# Shaping a minibinder against a bacterial protein tyrosine phosphatase

The target is a bacterial protein tyrosine phosphatase: MNILIVCTANINRSYMAERILKGHLKKGGEKHIHVSSAALLDMKGADADPVAAGLLMENGYDGSGHRSSFLTDRQIDQADLILVMENSQKRLVLDRFPKADGRVRLLKSYSENYSDADPDIQDPYRMSIYHYRVCFSEIYLSVQGLLESLSKRGQR

The starting design is a 67-residue helical minibinder: MSANQEIIELILYVLKNFTKEEKEEFIEELDEFDEESGGEPIDDEDLLQLIQKFLSKVKKRRKKKKQ

The predicted pose of the binder on its target:
């Protein structure tokens, strides 16, 4: 199973989500689930935001070796599940890649306390450390809900 | 546990256990605190105190609704 996580620049939100999800899948011995991340904008292989990388490492995740990846047709074709941070990004992905229809989900929709009235994980870029911490926390909760969903599917 | 980990745990608690309106209020108070700092670095101790004050306010509000 291939999970593709997408945000605007792939230096904060999708990067953090990928690393949190990979960490838990590795710990759980889930070798059949592959996770990657990509950007809606071509950041020309930019490094992760150092604040986001710091938050990952302080919370026991691997923050190293990330480069932003520009979203391609091949990545869309290979993905079984495509996760986005915002409704606007869902619309952008579907406008650019209509073939992704039915495979694009909001990452936040996996959170136990998800509400359609509050569907987005906001970009913390260039904001205070508390915005990064809120973003990290929202992603963490969403990934925990996703992991529970994947576990139930695999057990059946 | 570091101050960062403590802050993350409190934020997780709010996100899991609060109503939509309470979560919106939480974010608004953090934004106001950030704006009032005037670009100065936010001290983790002050942020912890802000979050704990907010939690206490919600707890008192919920007790009054039970009356």

The site centres on a target helix that mixes hydrophobic and aromatic side chains (Y130, V134, F136, Y140, L141) with polar ones (H131, R133, S137, E138). Binder helix 1 lies along it, helix 2 reaches Y130 and a neighbouring loop, and helix 3 meets R133. Residues numbered above 100 are the target's, as are E58 and N59; all others named are the binder's.

Every structure and outcome here is computed, with nothing measured. Each variant is made from the baseline, the best design so far, and compared with it.

## 1. L12F/K20R

L12 in helix 1 rests against S137, Y140 and L141, while K20 in helix 2 touches A117. What comes of enlarging both with L12F/K20R?

The variant ranks worse. Its position on the target is too uncertain for contacts to explain why.

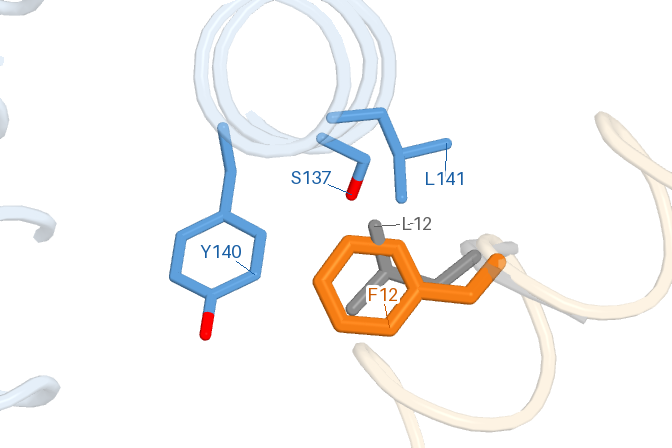
L12F is shown with the old side chain in gray, the new one in orange, and target residues S137, Y140 and L141 in blue. Only one of the repeated predictions is pictured each time, with dashes for its possible hydrogen bonds; the text goes by what most predictions agree on, which may be fewer bonds.

## 2. N4Y/K16E

In helix 1, N4 hydrogen-bonds to target E58 and R133, and K16 touches L141 and makes a backbone hydrogen bond with N113. How does N4Y/K16E fare?

It is predicted to diminish binding sharply. No reliable arrangement emerges, so the added ring, the reversed charge or both could be responsible.

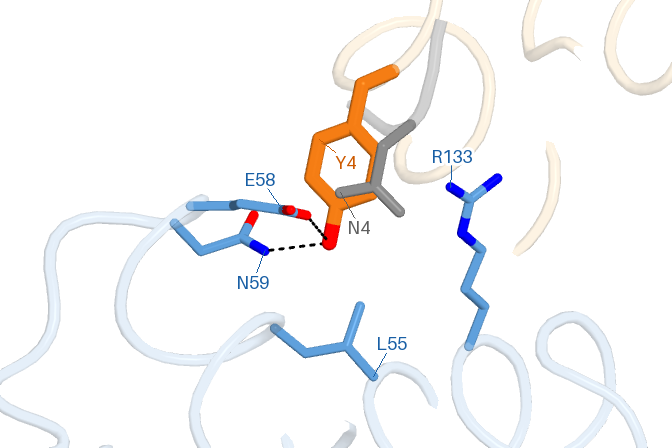
N4Y is shown with target residues E58, N59 and R133.

## 3. I11L/L30I

I11 in helix 1 contacts R133, V134 and S137; L30 in helix 2 meets Y130 through packing and a backbone hydrogen bond. Does shifting their branch points with I11L/L30I matter?

The modelled interface deteriorates. Without a dependable structure, neither replacement can be singled out.

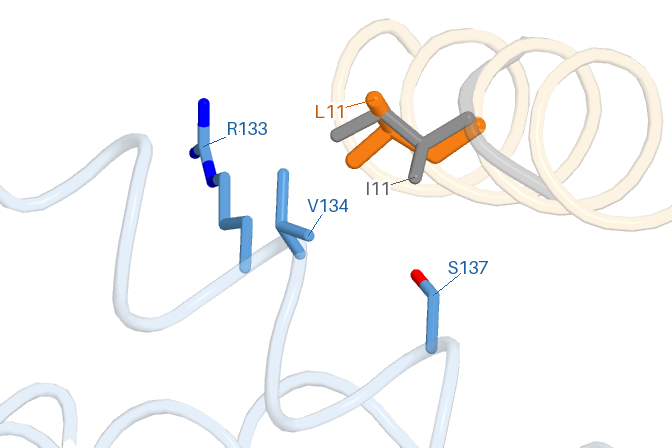
I11L appears beside target residues R133, V134 and S137.

## 4. Q5R/L12F

Q5 in helix 1 only grazes target E58, while L12 lies against S137, Y140 and L141. What does Q5R/L12F do?

The pair is predicted to be harmful, and the binder's placement is unclear. Both variants carrying L12F lose ground, hinting that a ring fits poorly here, though neither tests it alone.

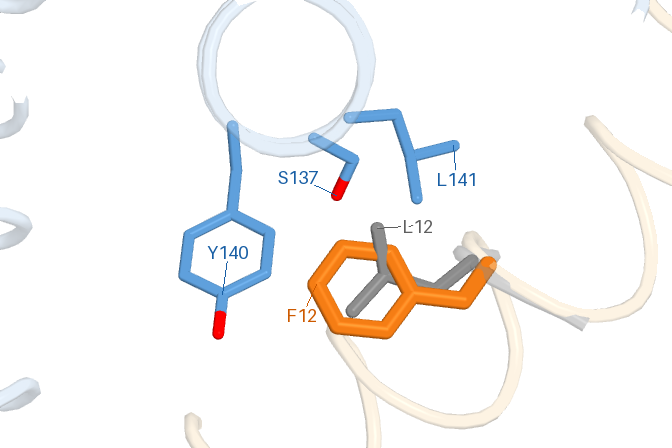
L12F appears with target residues S137, Y140 and L141.

## 5. L15M/K16A/D44E

L15 in helix 1 contacts S137, E138 and L141, K16 meets N113 and L141, and D44 in helix 3 forms a salt bridge with R133. How does L15M/K16A/D44E compare?

It ranks worse, with no trustworthy geometry to inspect. Position 15 stays hydrophobic and 44 stays acidic, but all three side chains change their reach, which may matter.

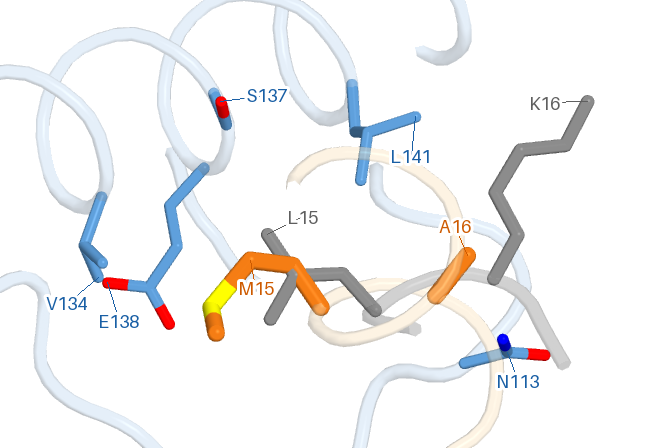
L15M/K16A is shown with target residues N113, S137, E138 and L141.

## 6. I11T/L30W/D31G

I11 sits against R133, V134 and S137, L30 leans on Y130, and neighbouring D31 hydrogen-bonds to Y130 and H131. What follows from I11T/L30W/D31G?

The modelled interface deteriorates badly, and the new contacts are uncertain. A more polar threonine, a bulky tryptophan and a helix-loosening glycine are all plausible causes.

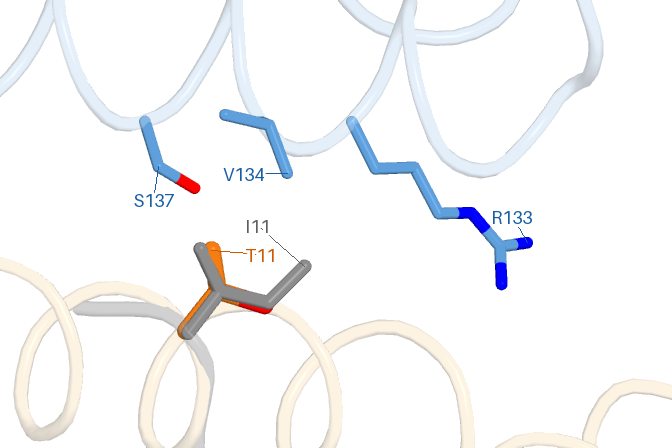
I11T is drawn with target residues R133, V134 and S137.

## 7. L12I/L30S

L12 covers S137, Y140 and L141, and L30 contacts Y130. What if L12I/L30S reshapes one leucine and makes the other small and polar?

This is predicted to diminish binding, so the starting design remains the baseline. Lost hydrophobic packing could explain it, but the model is too unsure to say.

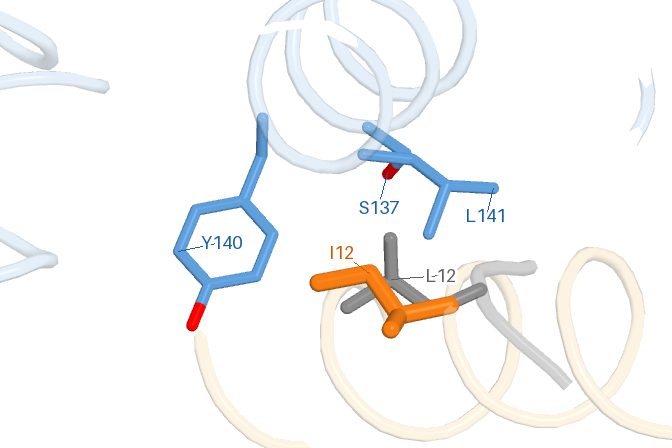
L12I is drawn with target residues S137, Y140 and L141.

## 8. N4S/I8F

N4 hydrogen-bonds to target E58 and R133, and I8, one turn along, touches R133 and F136. What happens when N4S/I8F shrinks the first and enlarges the second?

The modelled interface improves, and both replacements enter the baseline. F8 lies against F136, S137 and Y140, while S4 nearly lets go and D31 loses its hydrogen bonds to Y130. Aromatic packing probably outweighs those losses, although the replacements are not tested separately.

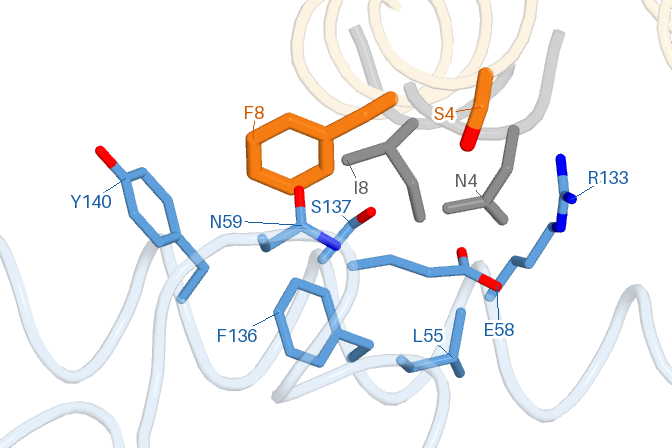
N4S/I8F is shown with target residues E58, R133, F136, S137 and Y140.

## 9. F8A/K20R/D34Y

F8 contacts F136, S137 and Y140. In helix 2, K20 hydrogen-bonds to the A117 backbone and touches D118, and D34 rests on Y130. How does F8A/K20R/D34Y fare?

It ranks far worse. A8 merely brushes S137, and R20 finds no lasting partner. Y34 reaches S128 as well as Y130, apparently too little to offset the lost aromatic and loop contacts.

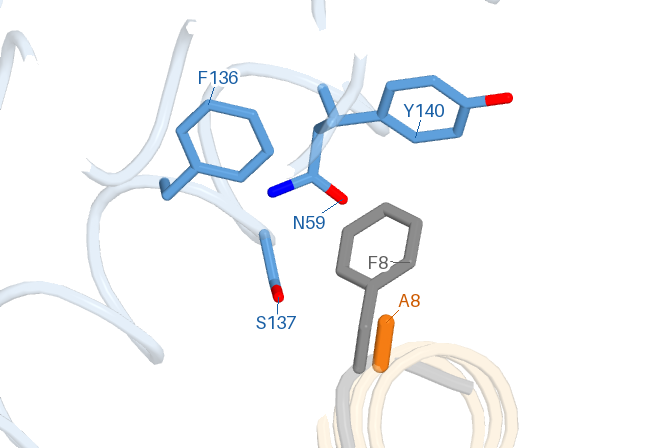
F8A appears with target residues F136, S137 and Y140.

## 10. L12P/L15I/D44S

L12 and L15 together cover S137, E138, Y140 and L141, L15 makes a backbone hydrogen bond with N113, and D44 pairs with R133. What does L12P/L15I/D44S bring?

The combination is predicted to be harmful. The binder shifts: P12 retains only L141, I15 keeps its packing but loses the hydrogen bond, and F8 leaves F136 and S137. S44 releases R133, which pairs with binder E6 instead. Proline may distort helix 1, compounding the lost bridge.

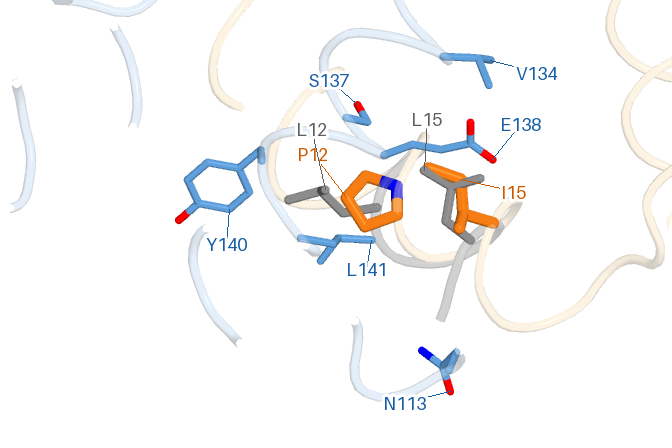
L12P/L15I is shown with target residues N113, S137, E138, Y140 and L141.

## 11. F8W/K16S/D34L

F8 meets F136, S137 and Y140, K16 lies along E112 and L141, and D34 touches Y130. Where does F8W/K16S/D34L rank?

It ranks far worse than the baseline. W8 loses Y140, S16 makes only faint contact, and L34 stays on Y130. Despite new polar contacts elsewhere, I11 comes away from R133, V134 and S137, suggesting that helix 1 sits less snugly.

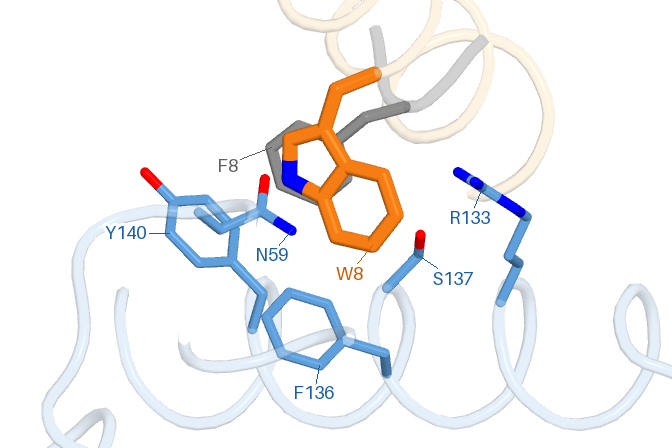
F8W is drawn with target residues R133, F136, S137 and Y140.

## 12. I7V/I11L/L47F

I7 in helix 1 grazes R133, I11 contacts R133, V134 and S137, and L47 in helix 3 touches Y130 and R133. What is the effect of I7V/I11L/L47F?

It is predicted to boost binding and becomes the baseline. V7 settles against R133, L11 keeps only R133, and F47 retains both partners, while binder loop residue I42 gains a backbone hydrogen bond to Y130. A ring may suit the flat faces of tyrosine and arginine, but the credit belongs to the set. I11L also appears in variant 3, with the opposite outcome.

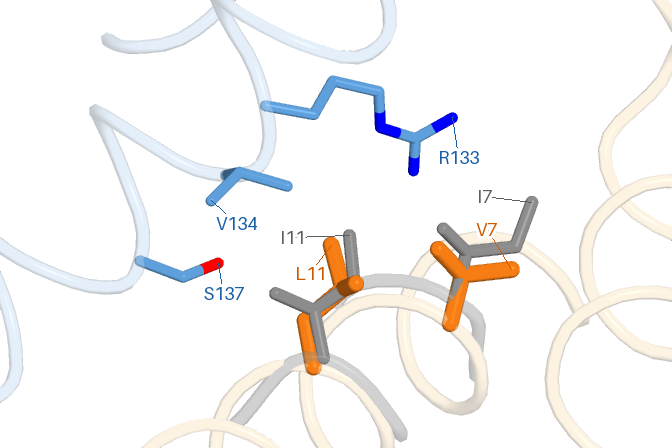
I7V/I11L appears with target residues R133, V134 and S137.

## 13. L11E/K16E/K23E

L11 touches R133, K16 meets N113 and L141, and K23 in helix 2 bridges to D118 while lying near the like-charged K108. What if L11E/K16E/K23E makes all three acidic?

The modelled interface deteriorates severely. E11 gains a salt bridge to R133, but E16 loses the N113 bond, and E23 gives up D118 and sits near E138. Repulsion from this acidic part of the target probably contributes.

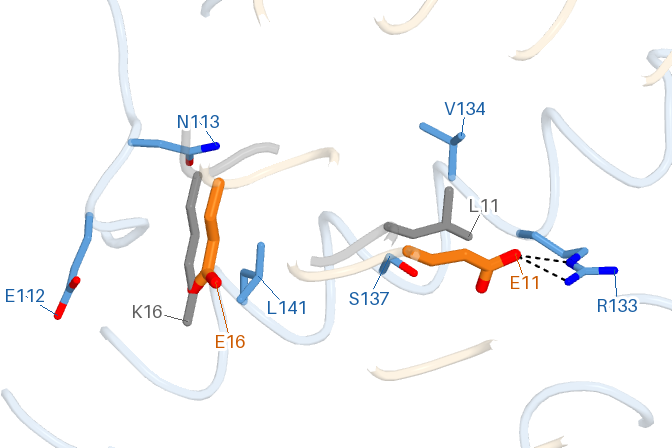
L11E/K16E is shown with target residues E112, N113, R133 and L141.

## 14. V7Q/L11E

V7 and L11 both rest against R133. How does that arginine take to the polar partners in V7Q/L11E?

The variant ranks worse. Q7 hydrogen-bonds to R133, and E11 bridges to it and bonds to S137, yet K20, D31 and I42 lose hydrogen bonds. The new pairings may not repay the cost of stripping water from polar groups.

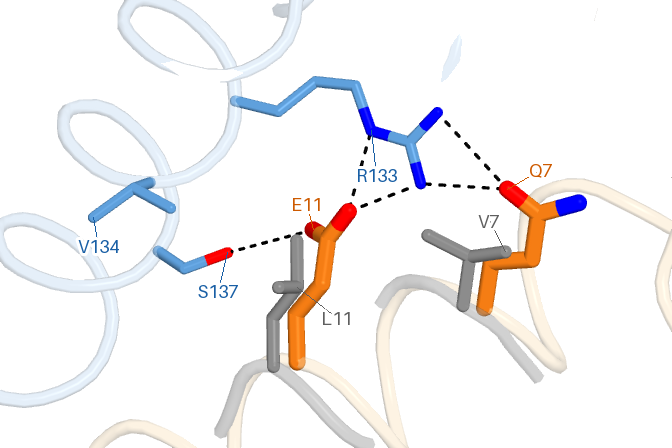
V7Q/L11E is drawn with target residues R133, V134 and S137.

## 15. F8W/K16N/F47Y

F8 contacts F136, S137 and Y140, K16 meets N113 and L141, and F47 lies against Y130 and R133. What comes of F8W/K16N/F47Y?

It is predicted to be very harmful. Both rings keep their partners, N16 loses L141, and V7 leaves R133. These modest contact changes do not readily explain so large a drop.

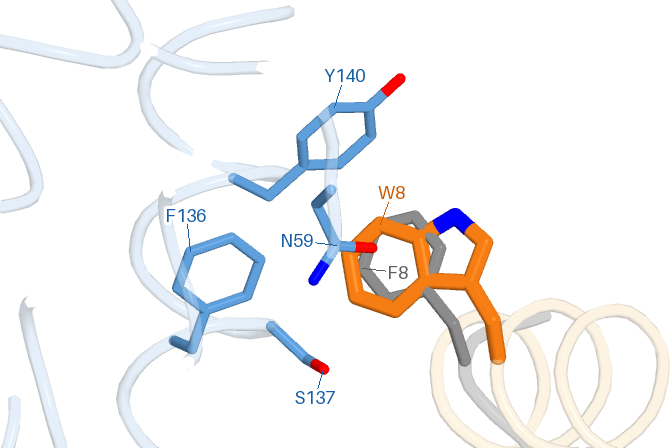
F8W appears beside target residues F136, S137 and Y140.

## 16. F8Y/L12V

F8 and L12 share S137 and Y140, with F8 also reaching F136 and L12 reaching L141. What happens when F8Y/L12V adds a hydroxyl and trims a carbon?

Predicted binding diminishes greatly. Y8 now contacts target N59, R133 and F136, while V12 scarcely reaches the leucine's partners. Leaving Y140 largely uncovered is a likely cost.

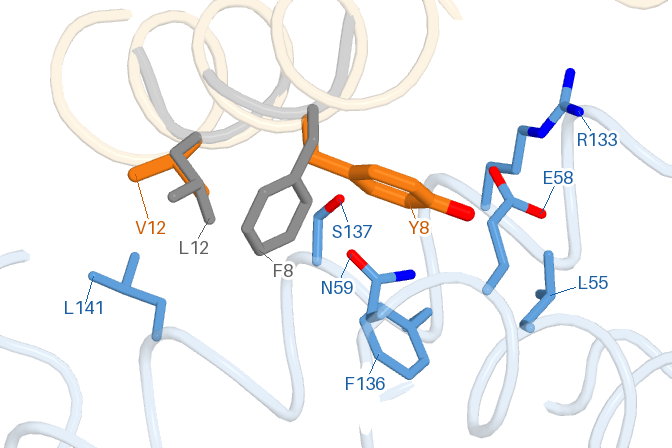
F8Y/L12V is shown with target residues N59, R133, F136, S137 and L141.

## 17. K16L/P41F/D44Q

K16 meets N113 and L141, P41 in a binder loop skims I129 and Y130, and D44 bridges to R133. How does K16L/P41F/D44Q compare?

It ranks far worse. L16 touches E112 and L141 without the N113 bond, F41 makes little contact, and neutral Q44 cannot keep the salt bridge. Losing these polar links may account for much of the decline.

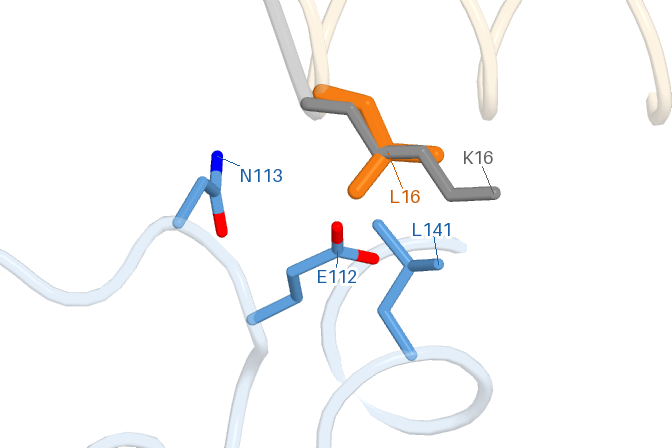
K16L is drawn with target residues E112, N113 and L141.

## 18. I27R/E28R

In helix 2, I27 touches V134, while E28 has no regular partner on the target. What do the two arginines of I27R/E28R do?

They are predicted to be helpful and join the baseline. R27 lies against Q122 and H131, hydrogen-bonds to both and forms a salt bridge with E138; binder F33 also gains contact with Y130. This network is the likeliest reason, though R28, still without a partner, could contribute through overall charge.

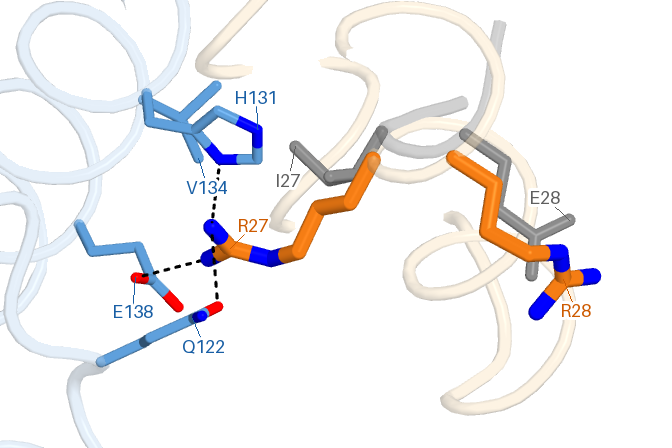
I27R/E28R appears with target residues Q122, H131, V134 and E138.

## What this target wants from a binder

The best design carries N4S/I7V/I8F/I11L/I27R/E28R/L47F, ranks far better than the start and has a confidently predicted interface: MSASQEVFELLLYVLKNFTKEEKEEFRRELDEFDEESGGEPIDDEDFLQLIQKFLSKVKKRRKKKKQ

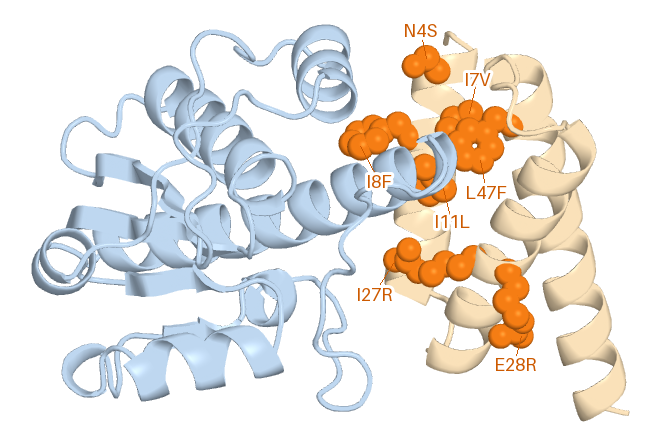
The final complex shows the target in pale blue and the binder in pale orange, with side chains that differ from the start as orange spheres.

The predictions favor a hydrophobic face on helix 1, with phenylalanine at 8 against F136 and Y140, leucines at 12 and 15 around S137, and aliphatic side chains at 7 and 11 beside R133. That arginine takes its charged partner from D44, while F47 spans it and Y130. L30, F33, D34 and I42 also gather around Y130.

Toward the target's acidic residues, the predictions favor long, positive side chains: K16 by E112, K20 and K23 by D118, and R27 by E138.

Because every variant combines replacements, the cautions are inferences. The predictions weigh against alanine, tyrosine or tryptophan at 8, replacing the leucine at 12, polar residues at 11, proline or glycine in the contacting helices, and giving up K16 or D44.